The target was 4a-hydroxytetrahydrobiopterin dehydratase from Synechococcales: MEQPWTQRSRPERLERRLEFESYEATRDFLDRLGSLCEEHKRFPDISFGRTYVNLTLRPESDDAPLGDGDQSFAGAIDTLTA

The starting design was a 72-residue minibinder: GGAEEEAAAPPASFKRRPEDRRFPIFWFARGRPFVEDKGRARRVSVAAFRAAAERHPEIRDLFLALLRAVKQ

Computed backbone of the complex, before any changes:
């Protein structure tokens, strides 16, 4: 499965942009994302419009690197779009 | 102090459809809600963010999903 996330440094982060065919697809994704965030206790930076969502995953603190938890969470988000 | 100015460089240049420009832009960064209206971005309270969602029923469900994703 491809990993559509872009890993950046300075600061360490994972970025993904998602585009959807419809408002309903965007709404369904955000609803699933909300449940996932509660389950994992991780909350990405989120911006959105009616057919797109931009996500950024940052380490939990500024001095922490990206870790296995961040990668696992990114993978969980990916499954919401498959 | 300055967290809202530095919390995220908003993705101000992300592609938007013309109809999306008729509404304020809403987003969360580091768990803090922001609103961009007429080119000015400002940090708002969760209550103000929710009230703005109620004024835009076409996108209300998107805001409600985001409120759950940020968790108060």
């Amino acid at each position: 499965m491809e990993q559509p996330w872009t890993q950046r440094s300075r600061p360490e982060r994972l970025e993904r942009r998602l585009e959807f065919e419809s408002y309903e697809a965007t709404r369904d994704f955000l609803d699933r994302l909300g449940s996932l965030c509660e389950e994992h206790k991780r909350f990405p930076d989120i911006s959105f419009g009616r057919t797109y969502v931009n996500l950024t995953l940052r380490p939990e603190s500024d001095d922490a690197p990206l870790g296995d938890g961040d990668q696992s969470f990114a993978g969980a988000i990916d499954t919401l779009t498959a | 102090g300055g967290a809202e100015e530095e919390a995220a460089a908003p993705p101000a240049s992300f592609k938007r459809r013309p109809e999306d420009r008729r509404f304020p832009i809403f987003w969360f960064a580091r768990g803090r809600p922001f609103v961009e209206d007429k080119g000015r971005a400002r940090r708002v309270s969760v209550a103000a963010f929710r009230a703005a969602a109620e004024r835009h029923p076409e996108i209300r469900d998107l805001f409600l999903a985001l409120l759950r994703a940020v968790k108060q």

Let's begin with the site. The binder's first strand paired with a target strand at Ile46. Its second helix lay against the target's Ile46 and Phe48 and a helix carrying Tyr23, Arg27 and Leu30, while its loops reached polar target residues such as Arg50 and Thr51.

Every structure and outcome here was predicted by computation, and none came from an assay. We'll compare each design with the best so far, the incumbent.

## Design 1

We start in a binder loop, with arginine 16 to valine. It ranked about the same, so the starting design remained the incumbent. Both side chains only grazed the target's Tyr52, which suggests that arginine's length and charge contributed little here.

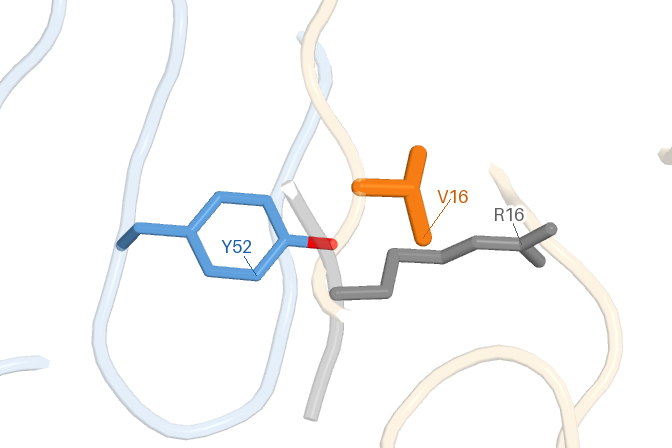
Arginine 16 to valine beside target Tyr52, with the old side chain in gray, the new in orange and the target in blue. Only one of the repeated predictions is pictured each time, with dashes for its possible hydrogen bonds; the description keeps to bonds found in a majority of the models.

## Design 2

Changing phenylalanine 28 to valine, in the first strand, ranked better and was carried forward. The backbone hydrogen bond to target Ile46 persisted, and elsewhere the binder's Arg68 gained contact with target Gly34. Valine's branched side chain favors strands, so it may have steadied the pairing.

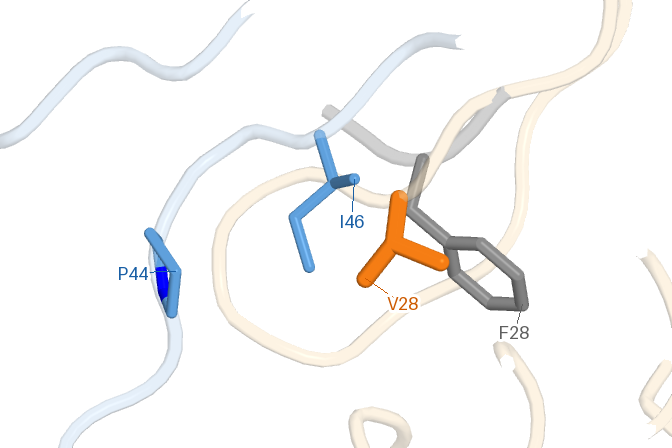
Phenylalanine 28 to valine, with target Pro44 and Ile46.

## Design 3

In the second helix, alanine 69 to phenylalanine ranked better and became the incumbent. Alanine had hardly reached the target's Gly34, Cys37, Phe43 and Ile46. The ring settled against all of them, plus Leu33 and Pro44. Filling this largely hydrophobic patch probably outweighed the lost contact between binder Lys71 and target Phe43.

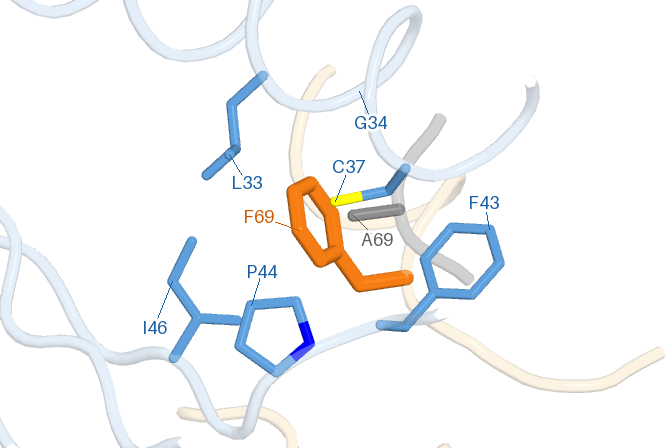
Alanine 69 to phenylalanine, among target Leu33, Gly34, Cys37, Phe43, Pro44 and Ile46.

## Design 4

With aspartate 20 to glutamine, in a loop, the design ranked worse and was dropped. Aspartate had brushed the target's Gly49, Arg50 and Tyr52, whereas glutamine found no lasting partner. Binder Arg17 also lost its salt bridge to target Glu19. Perhaps a short, negative side chain near Arg50 helped position the loop.

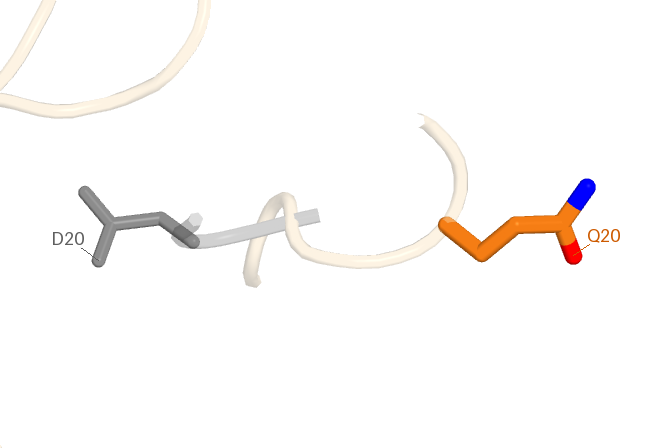
Aspartate 20 to glutamine, with the old binder laid onto the new pose.

## Design 5

Back in the second helix, phenylalanine 63 to alanine ranked better and was kept. Alanine still touched target Phe48, and binder Asp20 gained a hydrogen bond to target Tyr52. The ring may have been bulkier than this spot needed, since a methyl group preserved the contact.

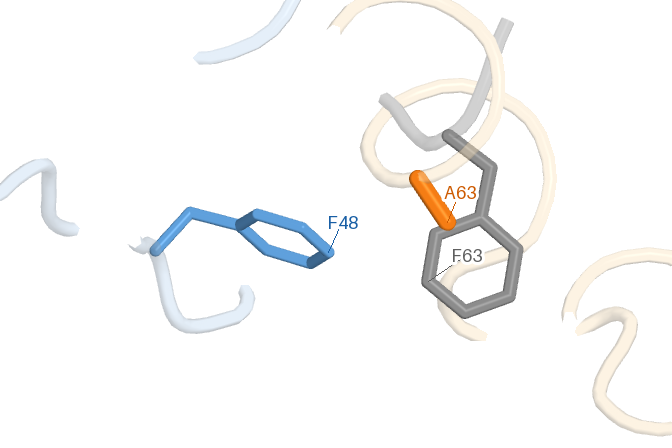
Phenylalanine 63 to alanine, beside target Phe48.

## Design 6

Tryptophan 27 to tyrosine, in the first strand, left the ranking about level, and tryptophan stayed. Either ring rested on target Ser47, so the smaller aromatic apparently did the same job. Added packing between binder Val28 and target Ile46 brought no clear benefit.

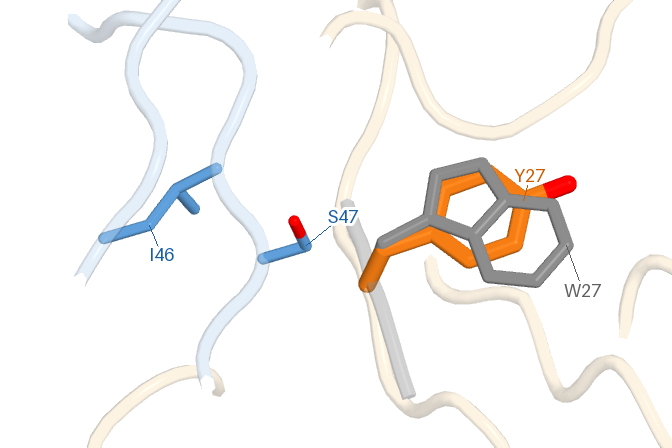
Tryptophan 27 to tyrosine, with target Ile46 and Ser47.

## Design 7

The loop change arginine 17 to histidine ranked much the same and was set aside. Histidine kept the packing against target Tyr52 but gave up the salt bridge to Glu19 and the hydrogen bond to Thr51. It also replaced a like-charge encounter with the target's own Arg17 with a hydrogen bond, so gains and losses may have cancelled.

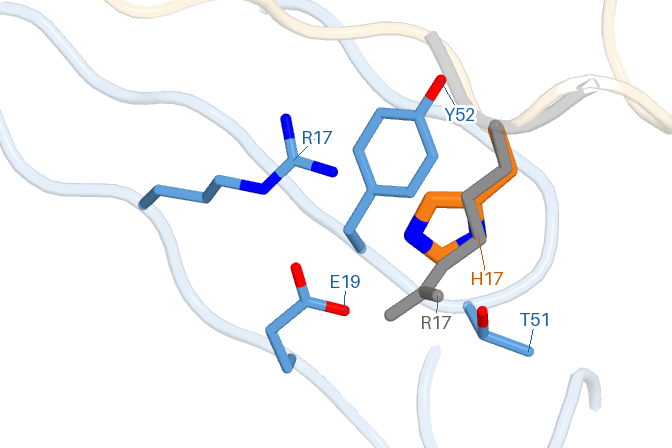
Binder arginine 17 to histidine, with target Arg17, Glu19, Thr51 and Tyr52.

## Design 8

Next came isoleucine 25 to leucine in the first strand, which ranked better and took over as incumbent. Isoleucine had made no stable target contact, and leucine only skimmed Ser47 and Phe48. However, binder Phe14 now lay against target Asp45 and Ile46, so the benefit may have been indirect.

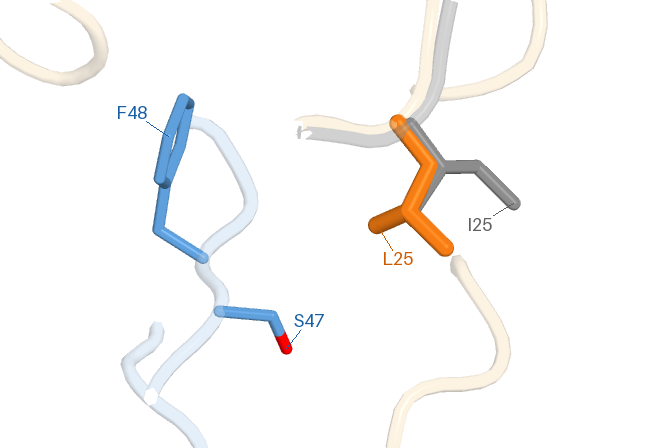
Isoleucine 25 to leucine, near target Ser47 and Phe48.

## Design 9

Serine 13 to proline, in a loop, ranked worse. Serine had lightly touched the target's Glu15, Arg17, Asn54 and Thr56. Proline pressed against that arginine, but packing was lost at the binder's Asp20, Arg30 and Leu66. Its rigid backbone may have shifted how the binder sat.

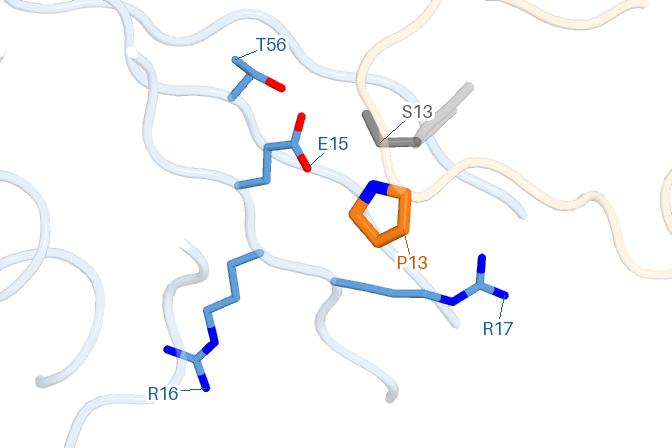
Serine 13 to proline, with target Glu15, Arg16, Arg17 and Thr56.

## Design 10

At the same position, serine 13 to glutamate also ranked worse, so serine remained. Glutamate held no target contact, and neighboring Phe14 came away from the target's Asp45, Ile46 and Ser47. Taken with proline, this suggests that the loop preferred a small residue with an unconstrained backbone.

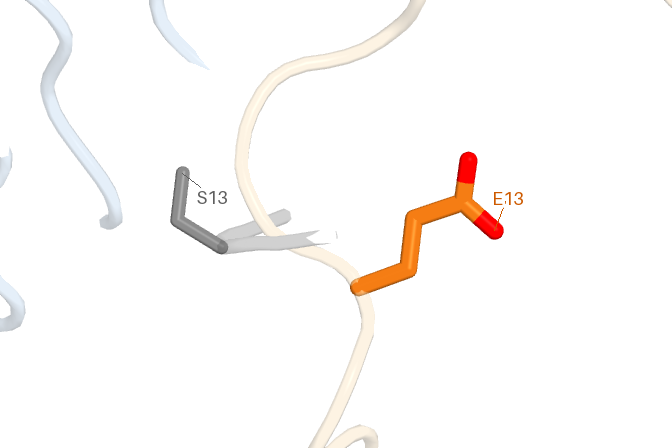
Serine 13 to glutamate, with the old binder overlaid on the new pose.

## Design 11

Over in the third strand, arginine 40 to lysine made no real difference to the ranking and was not kept. Neither residue engaged the target, and the positive charge was conserved.

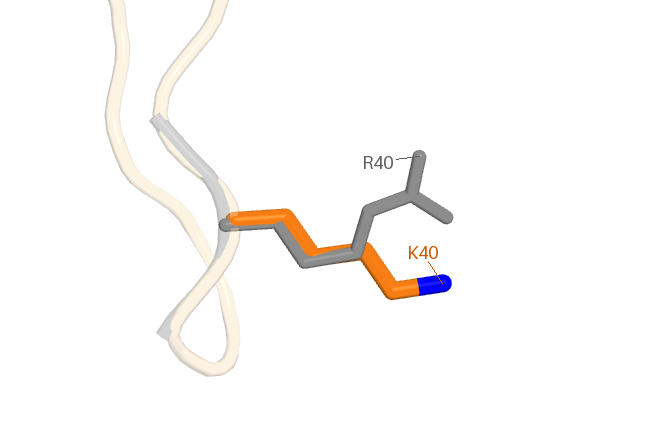
Arginine 40 to lysine, with no target residue close enough to draw.

## Design 12

Alanine 29 to glutamate, in the first strand, ranked about even, leaving the incumbent in place. Both residues touched target Asp45, but glutamate brought a like charge close to it. New packing between binder Val28 and target Ile46 may have offset any repulsion.

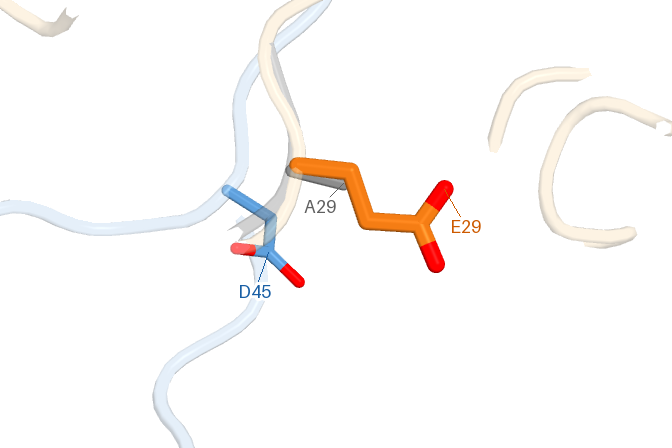
Alanine 29 to glutamate, beside target Asp45.

## Design 13

Changing arginine 68 to histidine in the second helix gave a similar ranking, and arginine stayed. Arginine had formed salt bridges with the target's Asp31 and Glu38 and a hydrogen bond with Ser35, while histidine retained only the contact with Gly34. You might have expected a penalty, and the contacts don't explain its absence.

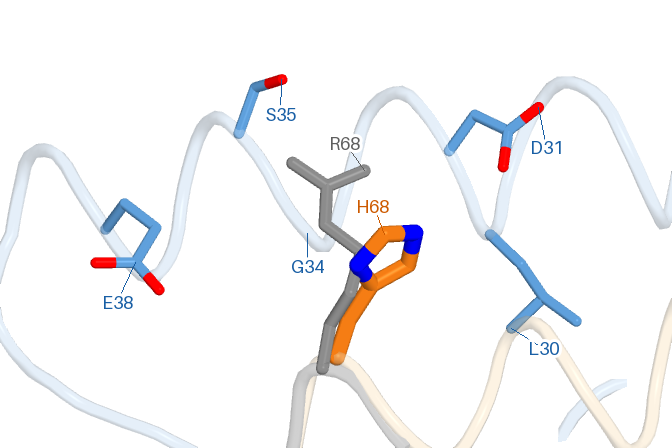
Arginine 68 to histidine, with target Leu30, Asp31, Gly34, Ser35 and Glu38.

## Design 14

Phenylalanine 14 to glutamine, a loop change, ranked worse. The ring had covered the target's Asp45, Ile46, Ser47 and Asn54, whereas glutamine leaned on target Arg17. Binder Pro11 took over much of the vacated surface, apparently without making up for the ring.

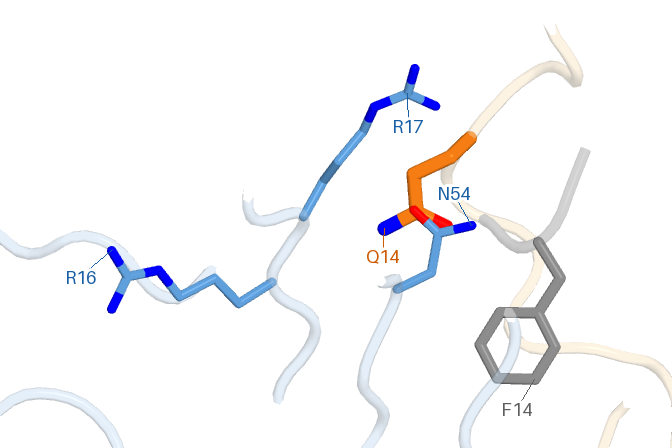
Phenylalanine 14 to glutamine near target Arg16, Arg17 and Asn54, with the old binder laid onto the new pose.

## Design 15

What about phenylalanine 14 to valine? That ranked worse too. Valine made no sustained target contact, and binder Asp20 lost its packing against target Tyr52. Being hydrophobic seemed insufficient without the ring's reach.

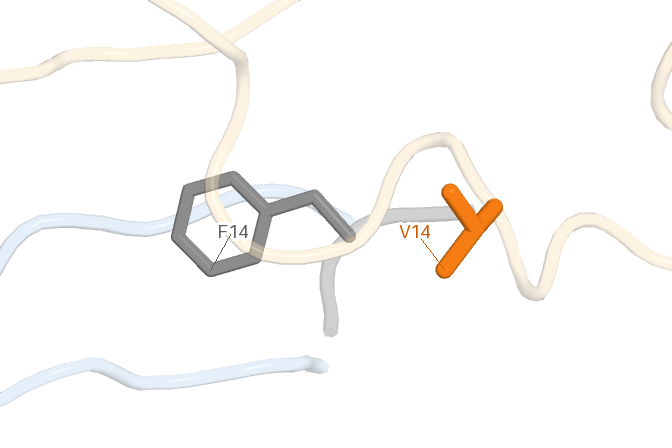
Phenylalanine 14 to valine, with the old binder superimposed on the new pose.

## Design 16

Phenylalanine 14 to alanine likewise ranked worse, so the incumbent kept its ring. Alanine lost hold of the target, though binder Pro11 picked up target Thr56. All three replacements pointed to a need for a broad side chain lying across the target's strands.

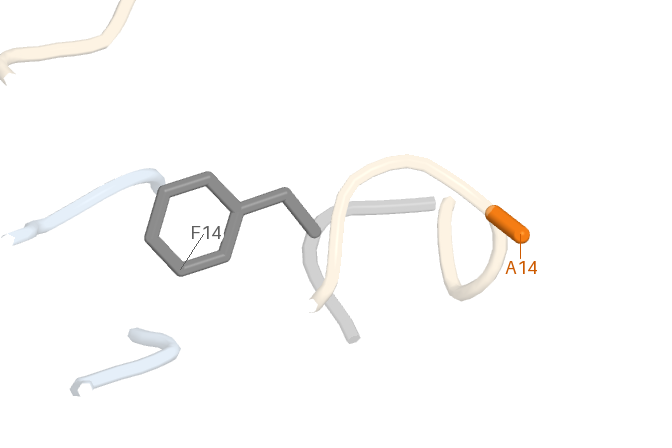
Phenylalanine 14 to alanine, with the old binder placed over the new pose.

## Design 17

Just past the first strand, arginine 30 to tyrosine ranked on a par with the incumbent, which stayed. The backbone hydrogen bond to target Asp45 and the packing against Arg58 survived. Removing the charge cost a salt bridge to target Asp62 but ended a likely repulsion from Arg58, plausibly an even trade.

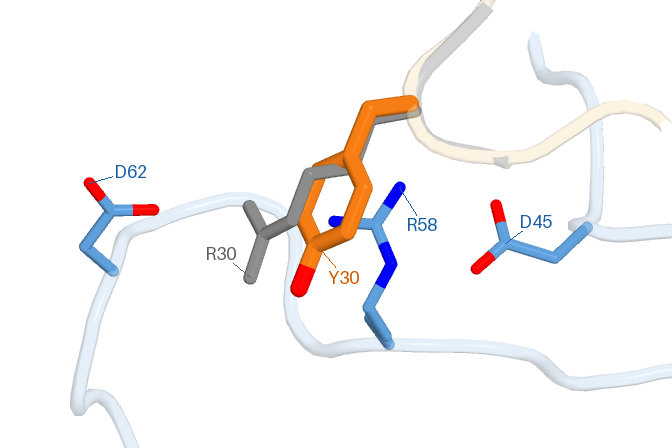
Arginine 30 to tyrosine, with target Asp45, Arg58 and Asp62.

## Design 18

Arginine 30 to lysine also left the ranking essentially unchanged and was not adopted. Lysine kept the same links to target Asp45 and Arg58 and, despite its charge, lost the bridge to Asp62. That bridge therefore looked dispensable.

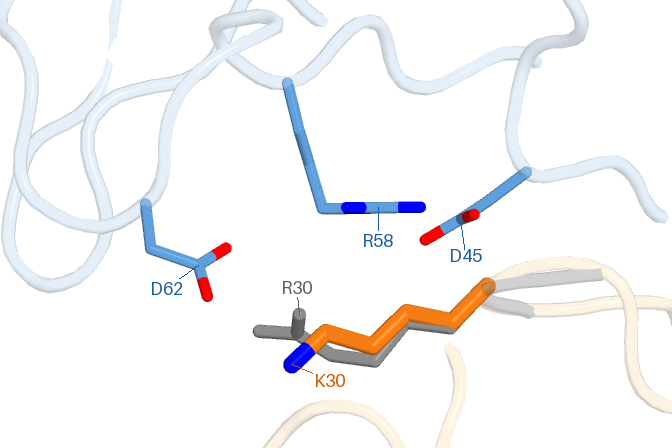
Arginine 30 to lysine, with target Asp45, Arg58 and Asp62.

## Design 19

In the second helix, leucine 66 to tyrosine ranked far worse and was discarded. Leucine had nestled among the target's Leu30, Ile46 and Phe48. Tyrosine left Leu30, reached Ser47 and hydrogen-bonded to the backbone of Phe48, while binder Asp20 and Asp61 lost packing. The longer, polar-tipped ring probably fitted this hydrophobic spot poorly and disturbed the wider interface.

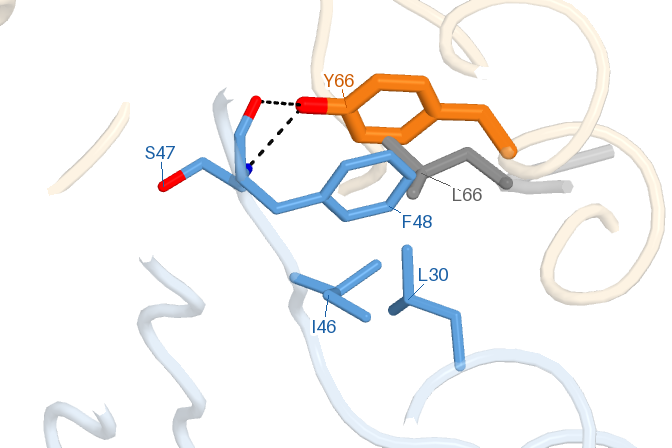
Leucine 66 to tyrosine, with target Leu30, Ile46, Ser47 and Phe48.

## The overall best

Design 8 finished on top and ranked far better than the start, with a confidently predicted interface. It combined phenylalanine 28 to valine, alanine 69 to phenylalanine, phenylalanine 63 to alanine and isoleucine 25 to leucine.

Its sequence was: GGAEEEAAAPPASFKRRPEDRRFPLFWVARGRPFVEDKGRARRVSVAAFRAAAERHPEIRDLALALLRFVKQ

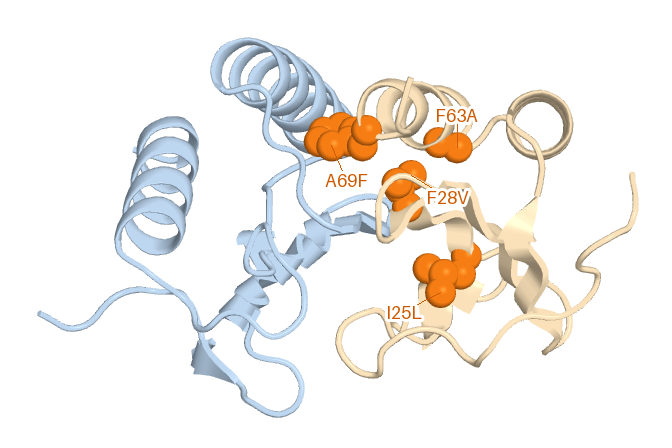
The final complex, with the target pale blue, the binder pale orange and side chains that differ from the start as orange spheres.

So what did this target want from a binder? Along the second helix, the predictions favored hydrophobic side chains sized to their places: phenylalanine at 69, leucine at 66 and alanine at 63. Binder Leu62 also packed widely, though it was never varied. In the first strand, they favored leucine at 25, accepted either aromatic tried at 27, and preferred valine at 28, where the backbone paired with target Ile46. In the loops, they favored serine at 13, an aromatic ring at 14 and aspartate at 20.

The salt bridges from binder positions 17, 30 and 68 could each be traded away at little predicted cost. What the predictions argued against was removing the ring at 14, placing proline or glutamate at 13, putting glutamine at 20 and, above all, crowding position 66 with tyrosine.